# Reading an Interface: A Small Helical Binder Against a PemK/MazF-Family Toxin

The target is a PemK/MazF-family toxin of a type II toxin-antitoxin system, from Micrococcaceae; the sequence shown may be one domain of it. Toxins of this family are typically ribonucleases.

Target sequence: MDKLLQLQTFCSYKRWPALIVQDDLFAASESVTLLPLTSQLTDAPLLRVTVEPGQLTGLERVSQIMVDKLTTVRRSNLGQRIGRIDSKTMVAVEQSLAVFLGLGR

Starting binder sequence: MDLSLKERKKELESTAERGIEIVKEEGGDPEEFLDQFRVVAIRVINKRAKDAKERKALVEIAIEVAKEVAKEYVGN

The predicted pose of the binder on its target:
Amino acid sequence: MDKLLQLQTFCSYKRWPALIVQDDLFAASESVTLLPLTSQLTDAPLLRVTVEPGQLTGLERVSQIMVDKLTTVRRSNLGQRIGRIDSKTMVAVEQSLAVFLGLGR
Amino acid sequence: MDLSLKERKKELESTAERGIEIVKEEGGDPEEFLDQFRVVAIRVINKRAKDAKERKALVEIAIEVAKEVAKEYVGN
């Protein structure tokens, strides 16, 4: 419960992977908050977090988590779980969210 | 008043408004998005704020932003 962000799982959402970003308070909700990923890489490090493909992540190509596209979708629109975020990437996502939201370092 | 706090409020407002646009396009519930946005913002603030004064100010801003955006964009 005390984790600020539940950055655990990559799932499919439409044609793209997405990182599930959901507080445990909303675990039973019909809505899921997520950050979509893209494989069209840009040079925007404050708003994008690069994730490598691999067995842990389940991603097939280098991707960027799009922190500026935080959104909420219906749980029924999520596809299959693909993998998990590693701790290094989780720290980067938390930092980028804080900067993007204007909340600190 | 701290001008940095005014800038942070505007950034939170922009983020919430952008999120509402996406949620409506995706068929989600804007009110549920704003509830989760508020909780996510507050948890980031509690983890990342420099001191108790900044934490309190930013938490108040996050609550205010969620309410203001809800009044402008949520509902029919």
């Amino acid at each position: 419960m005390d984790k600020l962000l539940q950055l655990q799982t990559f799932c499919s959402y439409k044609r793209w992977p997405a990182l599930i970003v959901q507080d445990d308070l909303f675990a039973a909700s019909e809505s899921v908050t997520l950050l979509p990923l893209t494989s069209q890489l840009t040079d925007a490090p404050l708003l994008r977090v690069t994730v490598e493909p691999g067995q842990l992540t389940g991603l097939e190509r280098v991707s960027q988590i799009m922190v500026d596209k935080l959104t909420t979708v219906r749980r029924s629109n999520l596809g299959q779980r693909i993998g998990r975020i590693d701790s290094k990437t989780m720290v980067a996502v938390e930092q980028s969210l804080a900067v993007f939201l204007g909340l600190g370092r | 008043m701290d001008l940095s706090l005014k800038e942070r409020k505007k950034e939170l407002e922009s983020t919430a408004e952008r999120g509402i646009e996406i949620v409506k396009e995706e068929g989600g519930d804007p009110e549920e998005f704003l509830d989760q946005f508020r909780v996510v913002a507050i948890r980031v603030i509690n983890k990342r704020a420099k001191d108790a004064k900044e934490r309190k100010a930013l938490v108040e801003i996050a609550i205010e932003v969620a309410k203001e955006v809800a009044k402008e964009y949520v509902g029919n």

The starting design is a 76-residue minibinder whose first two helices face the target. On helix 1, binder Leu12 and Thr15 pack against target Leu101, with Leu12 also on Leu103 and Thr15 on Phe100. Further along, binder Ile22 meets target Lys69 and Thr71, and binder Glu26 pairs with target Lys14. On helix 2, binder Glu32 and Gln36 hydrogen-bond to target Ser31 and Thr33, Phe37 packs on Leu101, Val44 and Ile45 reach Leu103, and Lys47 forms a salt bridge with Glu94.

Every structure and ranking here is computed, and no experiment has yet checked any of them.

Each variant below is compared with the best design so far, and only a variant that ranks higher replaces it.

## 1. E11T and R48T

Q: Two charged binder residues become threonine. Glu11, on helix 1, lightly touches target Leu101 and Gly102; Arg48, on helix 2, packs on target Ala98. What do shorter, neutral side chains do to the ranking?

A: The variant ranks level with the best design so far, which stays unchanged. The model gives no dependable placement for either threonine, so the contacts cannot explain the tie. At most, it hints that neither charge is indispensable here.

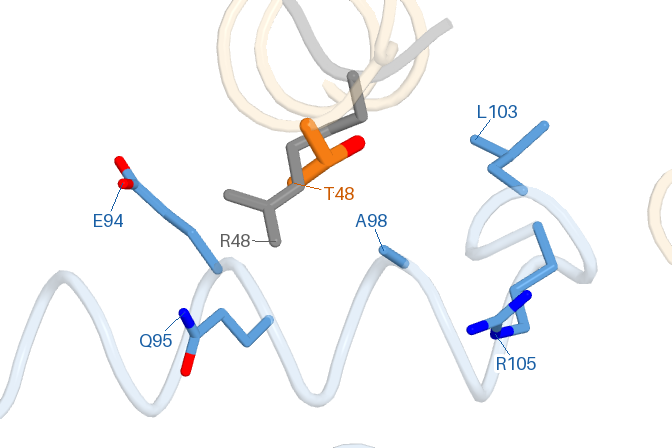
R48T, with the old side chain in gray, the new one in orange and target residues including Glu94, Gln95 and Ala98 in blue. Here and below, any dashes link polar atoms that lie close in one sampled model; the description keeps to bonds found in a majority of the models.

## 2. F37L and A41V

Q: Both substitutions are on helix 2. Binder Phe37 packs on target Leu101, while Ala41 makes only light contact with target Leu101 and Leu103. What happens when the aromatic ring becomes leucine and the small alanine becomes valine?

A: This variant ranks lower, so Phe37 and Ala41 remain. No reliable pose emerges for the new pair. Leucine lacks phenylalanine's broad ring, which may weaken the cover over Leu101, but the two changes come together and neither can be blamed alone.

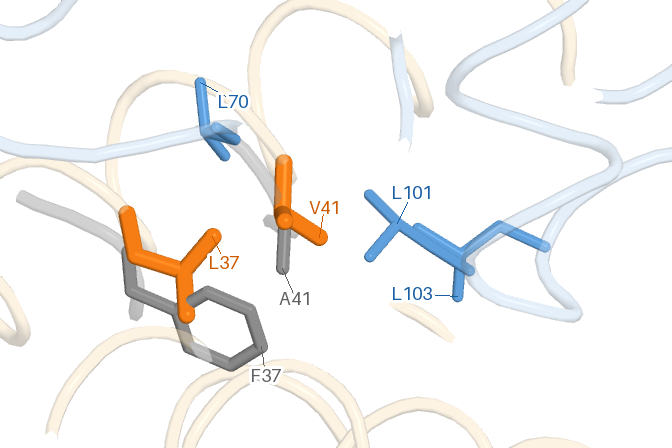
F37L and A41V beside target Leu70, Leu101 and Leu103.

## 3. V40L

Q: Binder Val40, on helix 2, has no steady contact with the target. Does a slightly larger hydrophobic side chain change anything?

A: It does: the variant ranks higher, and Leu40 is carried forward. The new side chain packs on target Leu70 and Leu97, where valine held nothing steadily. With a single substitution, the gain belongs to this position. The likely reason is size, since leucine is larger and can cover more hydrophobic surface.

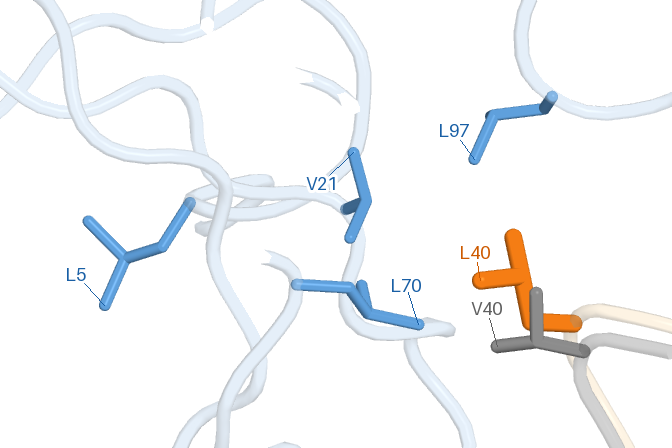
V40L near target Leu5, Val21, Leu70 and Leu97.

## 4. E32M and A41E

Q: Binder Glu32, on helix 2, hydrogen-bonds to target Ser31 and packs against it. Ala41 still grazes target Leu101 and Leu103. One substitution removes a negative charge and the other adds one. Where does the variant land?

A: Far lower, so both substitutions are dropped. The interface is no longer modelled with any certainty. A charged glutamate beside two leucines is a plausible problem, as is losing the polar partner of Ser31, but the pair does not separate these effects.

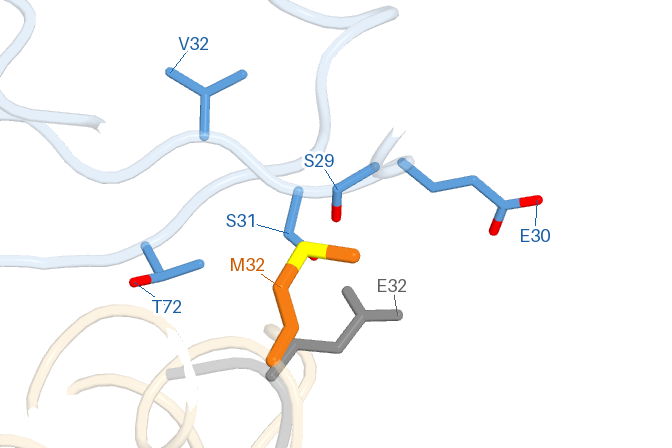
E32M, laid onto the earlier design's pose, near target Ser29, Glu30, Ser31, Val32 and Thr72.

## 5. L3K and G19M

Q: Neither old residue touches the target steadily. Leu3 lies in the loop before helix 1, and Gly19 sits within helix 1. What do a lysine and a methionine bring?

A: The variant ranks higher, and both Lys3 and Met19 are carried forward. Met19 packs on target Leu70, Thr71 and Phe100, whereas Lys3 only brushes Gly102 and Gly104. Elsewhere, binder Gln36 gains a hydrogen bond to Ser29, and Val44 shifts from Leu101 and Leu103 to Leu97. Methionine's hydrophobic bulk probably helps, though the paired test does not prove it.

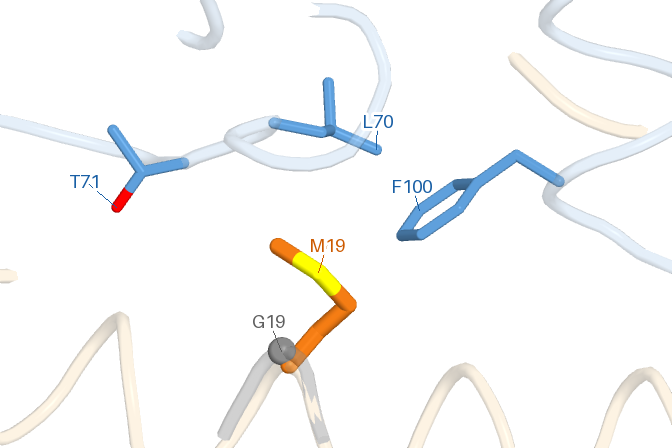
G19M near target Leu70, Thr71 and Phe100.

## 6. R8L

Q: Binder Arg8, on helix 1, lightly touches the end of the target chain: Gly102, Leu103, Gly104 and Arg105. Can a hydrophobic leucine stand in for it?

A: The ranking drops far lower, and Arg8 stays. No trustworthy placement of Leu8 is available to compare. Because this is a lone substitution, the loss traces to position 8, and the likely cause is that leucine cannot offer arginine's polar, hydrogen-bonding group.

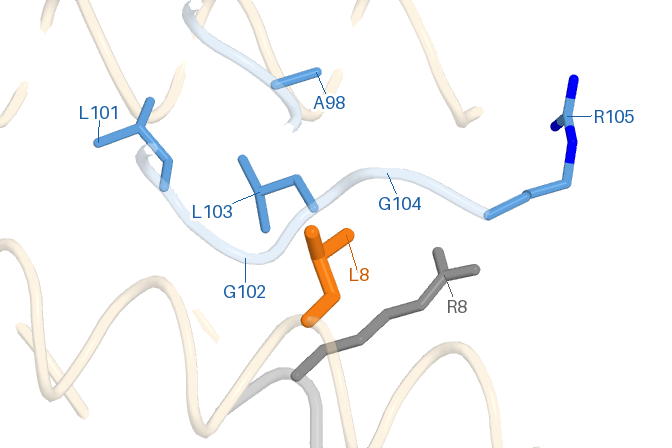
R8L, laid onto the earlier design's pose, near target residues from Ala98 to Arg105.

## 7. E32Y and K47M

Q: Both sites are on helix 2. Binder Glu32 now hydrogen-bonds to target Ser29 and Ser31, including the backbone of Ser31. Lys47 packs on target Glu94 and forms a salt bridge with it. What follows when tyrosine and methionine replace these charged residues?

A: Another variant that ranks far lower; Glu32 and Lys47 are kept. The predicted pose is too uncertain to read contacts from. Methionine carries no charge to answer Glu94, which may contribute, but the share of each substitution is unknown.

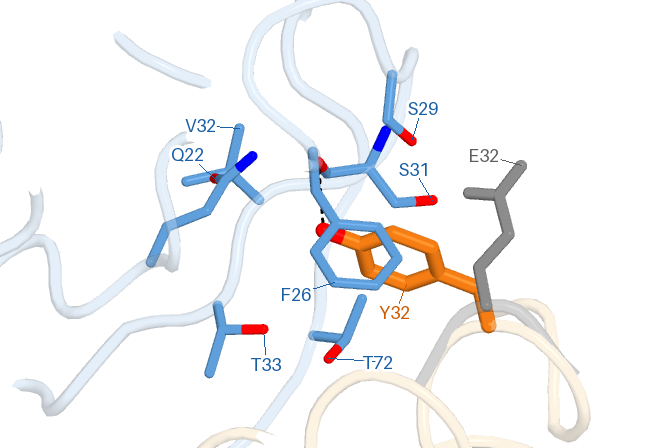
E32Y near target Gln22, Phe26, Ser29, Ser31, Val32, Thr33 and Thr72.

## 8. I22E and R48T

Q: Binder Ile22, on helix 1, now only grazes target Thr71. Arg48, on helix 2, packs on target Gln95. What does it do to exchange the first for glutamate and the second for threonine?

A: This variant ranks far higher, and Glu22 and Thr48 are carried forward. Glu22 still only grazes Thr71, while Thr48 packs on both Gln95 and Ala98. Binder Arg8 gains packing on Leu103 and a hydrogen bond to its backbone, even as Glu26 loses Tyr13 and Lys14 and Arg43 loses its salt bridge with Asp23. Small, neutral threonine may suit Ala98, but the credit is shared between two substitutions.

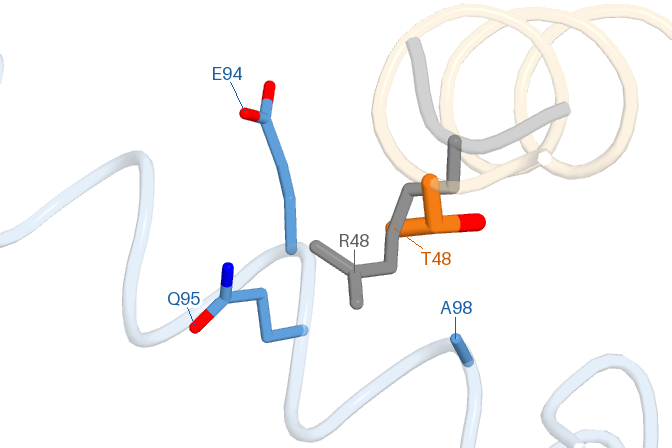
R48T near target Glu94, Gln95 and Ala98.

## 9. E26Q and D35A

Q: Binder Glu26, near the end of helix 1, has no steady target contact at this stage. Asp35, on helix 2, packs on target Phe26. Both substitutions remove a negative charge. Is that useful?

A: The ranking hardly moves, so neither is adopted. Gln26 hydrogen-bonds to the backbone of Thr72, and its own backbone bonds to Arg74; Ala35 still packs on Phe26. Meanwhile binder Gln36 loses its packing on Ser31 and its bond to the backbone of Thr33. Gains and losses may simply offset each other.

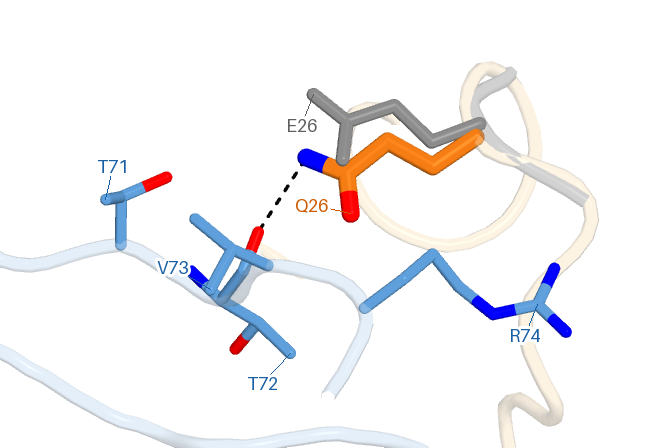
E26Q near target Thr71, Thr72, Val73 and Arg74.

## 10. V23T and Q36N

Q: Binder Val23, on helix 1, packs on target Thr72. Gln36, on helix 2, hydrogen-bonds to target Gln22, Ser29 and Thr33 and to the backbones of Ser31 and Thr33, while packing on Gln22, Phe26 and Ser31. How much does this network count once glutamine is shortened to asparagine and valine becomes threonine?

A: Less than it might appear: the variant ranks about even, and the best design so far stands. Thr23 keeps Thr72, but Asn36 keeps only its packing on Gln22 and Phe26, plausibly because it is shorter. Arg8 also lets go of Leu103. New contacts from binder Glu26 to Val73 and from the backbone of Asp29 to Ser31 may compensate.

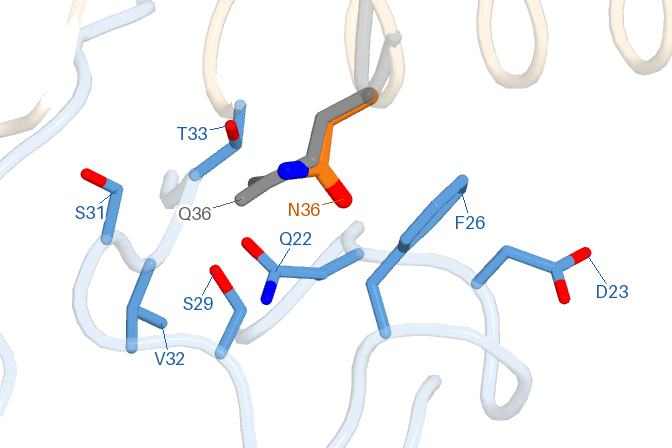
Q36N near target Gln22, Asp23, Phe26, Ser29, Ser31, Val32 and Thr33.

## 11. E32K, I45F and K47S

Q: Three helix 2 residues change together. Binder Glu32 hydrogen-bonds to the backbone of target Ser31, Ile45 packs on target Leu103, and Lys47 packs on target Glu94. Can lysine, phenylalanine and serine take over?

A: The trio ranks far lower and is discarded. Lys32 finds no steady partner, Phe45 still packs on Leu103, and Ser47 just grazes Glu94. Binder Leu12 also loses Leu103. Serine is short and uncharged, so a weaker hold on Glu94 is one plausible factor among three.

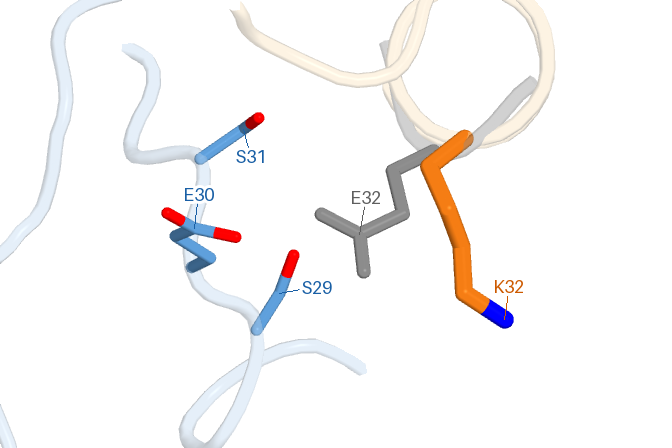
E32K near target Ser29, Glu30 and Ser31.

## 12. L12A, L40I and I45L

Q: Three hydrophobic residues are resized or reshaped. Binder Leu12, on helix 1, packs on target Leu101 and Leu103. On helix 2, Leu40 packs on target Val21 and Leu70, and Ile45 on target Leu103. Does the interface tolerate it?

A: The predictions say no: the variant ranks far lower, and all three old residues stay. Ala12 barely reaches its two leucines, Ile40 trades Leu70 for Thr33, and Leu45 still packs on Leu103. Alanine's small size probably costs hydrophobic cover, though the separate contributions are unresolved.

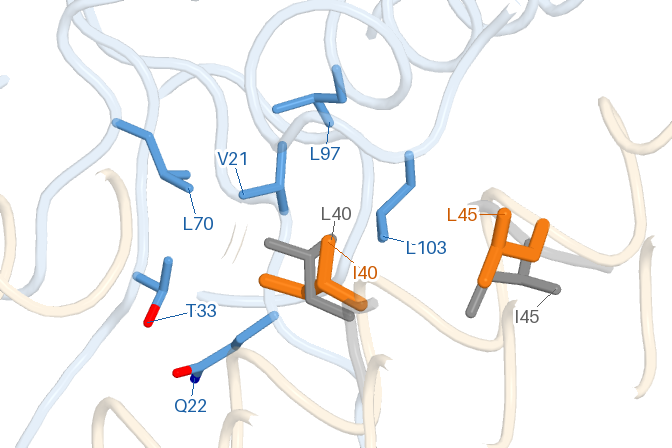
L40I and I45L near target Val21, Gln22, Thr33, Leu70, Leu97 and Leu103.

## 13. E11T

Q: Here E11T is tried alone. Binder Glu11, on helix 1, now packs on target Gly102. Does the charge matter?

A: Not noticeably. The variant ranks on a par with the best design so far, and Glu11 is retained. Thr11 packs on Gly102 just as glutamate does, although Arg8 loses its contacts with Leu103. Glycine has no side chain to pair with a charge, which may be why either residue serves.

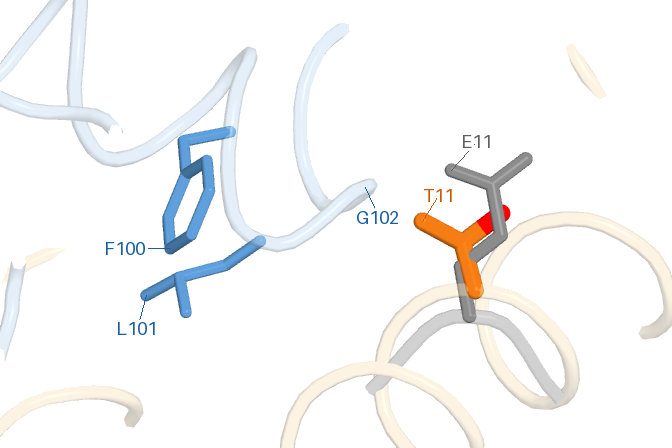
E11T near target Phe100, Leu101 and Gly102.

## 14. G28I, D35A and V39A

Q: Binder Gly28, in the loop between the helices, barely meets target Arg74. On helix 2, Asp35 packs on target Phe26, and Val39 on target Asp23 and Phe26. What comes of enlarging the loop residue while trimming the other two to alanine?

A: The variant ranks higher, and Ile28, Ala35 and Ala39 are all carried forward. Ile28 packs on Ser31, Val73 and Arg74, while both alanines keep Phe26. The backbone of binder Glu26 also bonds to Arg74. Isoleucine supplies hydrophobic bulk that glycine lacks, a likely but unisolated source of the gain.

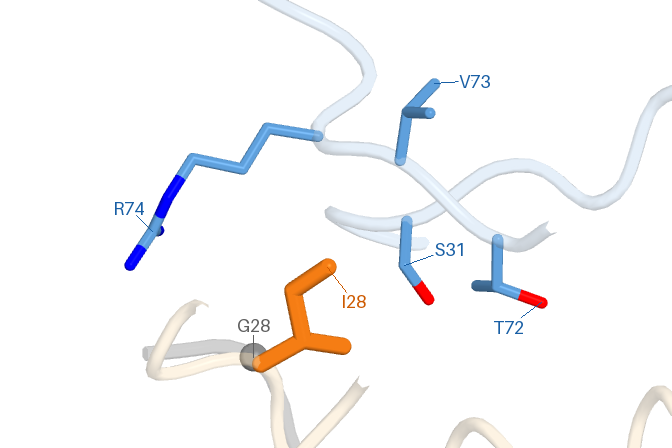
G28I near target Ser31, Thr72, Val73 and Arg74.

## 15. L40K

Q: Binder Leu40, on helix 2, packs on target Val21 and Leu70. What if this position carries a positive charge instead?

A: The variant ranks far lower, and Leu40 stays. No firm pose is predicted for Lys40. As the only substitution, it ties the loss to this site, most likely because a charged group is poorly suited to hydrophobic neighbors.

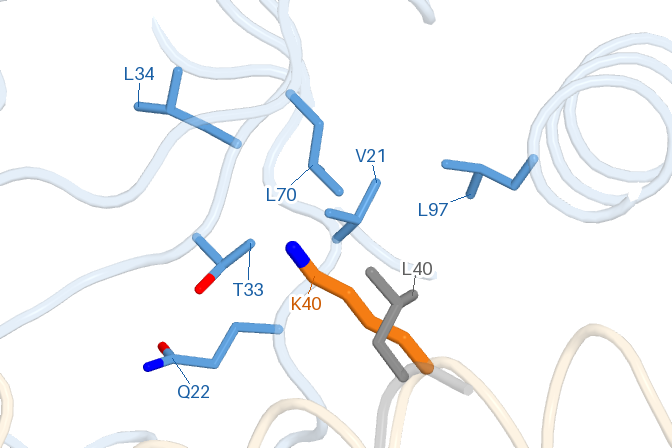
L40K, laid onto the earlier design's pose, near target Val21, Gln22, Thr33, Leu34, Leu70 and Leu97.

## 16. V44N and K47A

Q: On helix 2, binder Val44 packs on target Leu97 and Ala98, and Lys47 on target Glu94. How do a polar asparagine and a small alanine fare?

A: Poorly in the computed ranking, which falls far lower; Val44 and Lys47 remain. The model commits to no arrangement of the new residues. Polar asparagine probably suits Leu97 and Ala98 less well than valine, and alanine has no charge to offer Glu94, but the two effects are entangled.

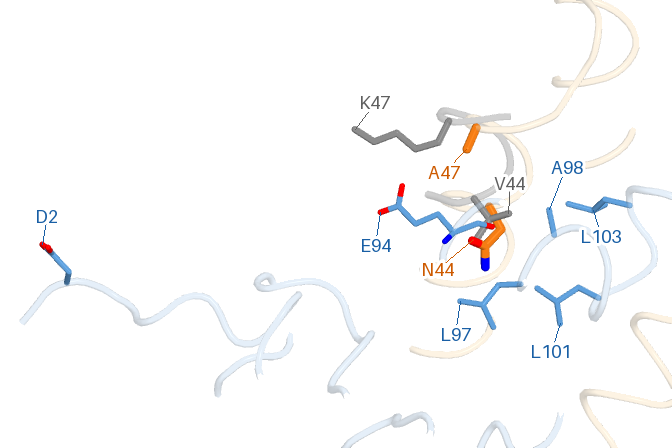
V44N and K47A near target Asp2, Glu94, Leu97, Ala98, Leu101 and Leu103.

## 17. E32L

Q: Now binder Glu32 changes by itself. It packs on target Ser29 and hydrogen-bonds to Ser31 and to the backbones of Glu30 and Ser31. What does a leucine without hydrogen-bonding groups do?

A: The two designs rank about equally, and Glu32 is kept. Leu32 gives up every one of those hydrogen bonds but packs on Phe26 as well as Ser29. Hydrophobic contact with the aromatic Phe26 may make up for the lost polar ones.

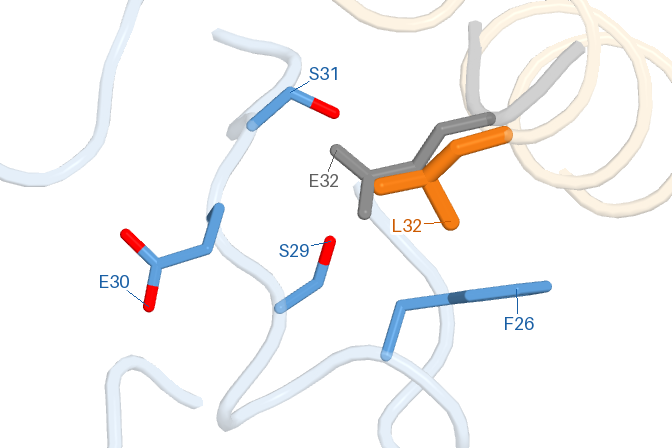
E32L near target Phe26, Ser29, Glu30 and Ser31.

## 18. R8Q and I28W

Q: Binder Arg8, on helix 1, packs on target Leu103 and Arg105 and hydrogen-bonds to the backbone of Leu103. Ile28, in the loop, packs on target Ser31, Val73 and Arg74. Can glutamine and a large tryptophan replace them?

A: The variant ranks far lower, so Arg8 and Ile28 stay. Gln8 packs on Leu103 and bonds to the backbone of Gly104, but loses Arg105. Trp28 keeps Val73 and Arg74 without Ser31, and binder Glu32 loses its bonds to the backbones of Glu30 and Ser31. Glutamine's shorter side chain and tryptophan's bulk are both possible causes.

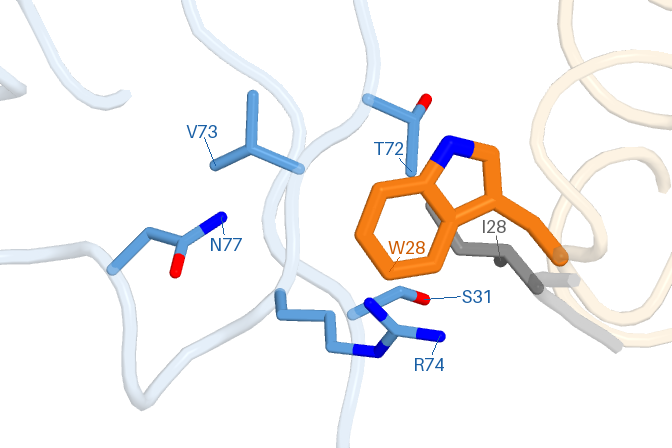
I28W near target Ser31, Thr72, Val73, Arg74 and Asn77.

## The final design

The best design overall is the variant from section 14. It carries L3K, G19M, I22E, G28I, D35A, V39A, V40L and R48T, and it ranks far higher than the starting design.

Final binder sequence: MDKSLKERKKELESTAERMIEEVKEEGIDPEEFLAQFRALAIRVINKTAKDAKERKALVEIAIEVAKEVAKEYVGN

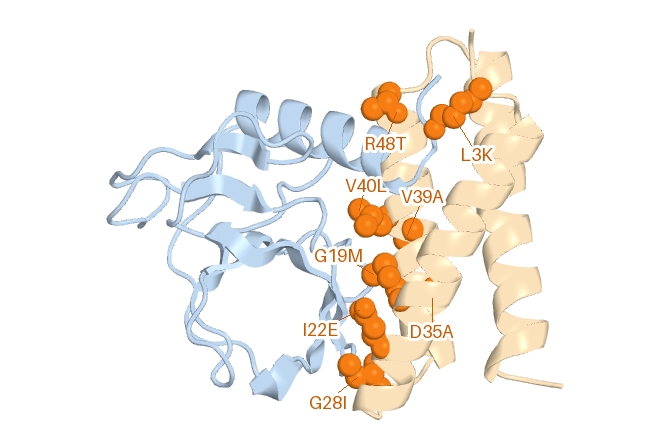
The whole final complex, with the target in pale blue, the binder in pale orange and the side chains that differ from the start as orange spheres.

## What this target wants from a binder

The predictions favor a hydrophobic core on helix 2. Position 40 is the clearest case: leucine beats valine, and lysine fails badly. It should be hydrophobic and large enough to reach target Val21 and Leu70. Around it, Phe37, Val44 and Ile45, with Leu12 and Met19 on helix 1, cover target residues from Leu97 to Leu103 and the nearby Leu70. Changes there that reduce size or add polarity accompany lower rankings, but always alongside other substitutions, so their individual weights are uncertain.

Position 8 favors arginine, next to the end of the target chain. Leucine alone ranks far lower there, and glutamine does so in company with another change. Position 47 seems to favor lysine opposite target Glu94; every variant that replaces it falls far lower, though never by that change alone.

Other positions are more forgiving. Glu11 can become threonine, and Glu32 can become leucine, with little predicted effect. Gln36 has many hydrogen bonds, yet shortening it alongside V23T leaves the ranking level, so a count of polar contacts is a weak guide. In the loop, isoleucine at position 28 looks favorable and tryptophan doubtful, both judged only in combinations. Small alanines at 35 and 39 still pack on target Phe26.

What to avoid, then, is charge at position 40 and loss of the arginine at position 8. More tentatively, avoid trimming the hydrophobic residues that face the target's leucines, or leaving Glu94 without a positive partner.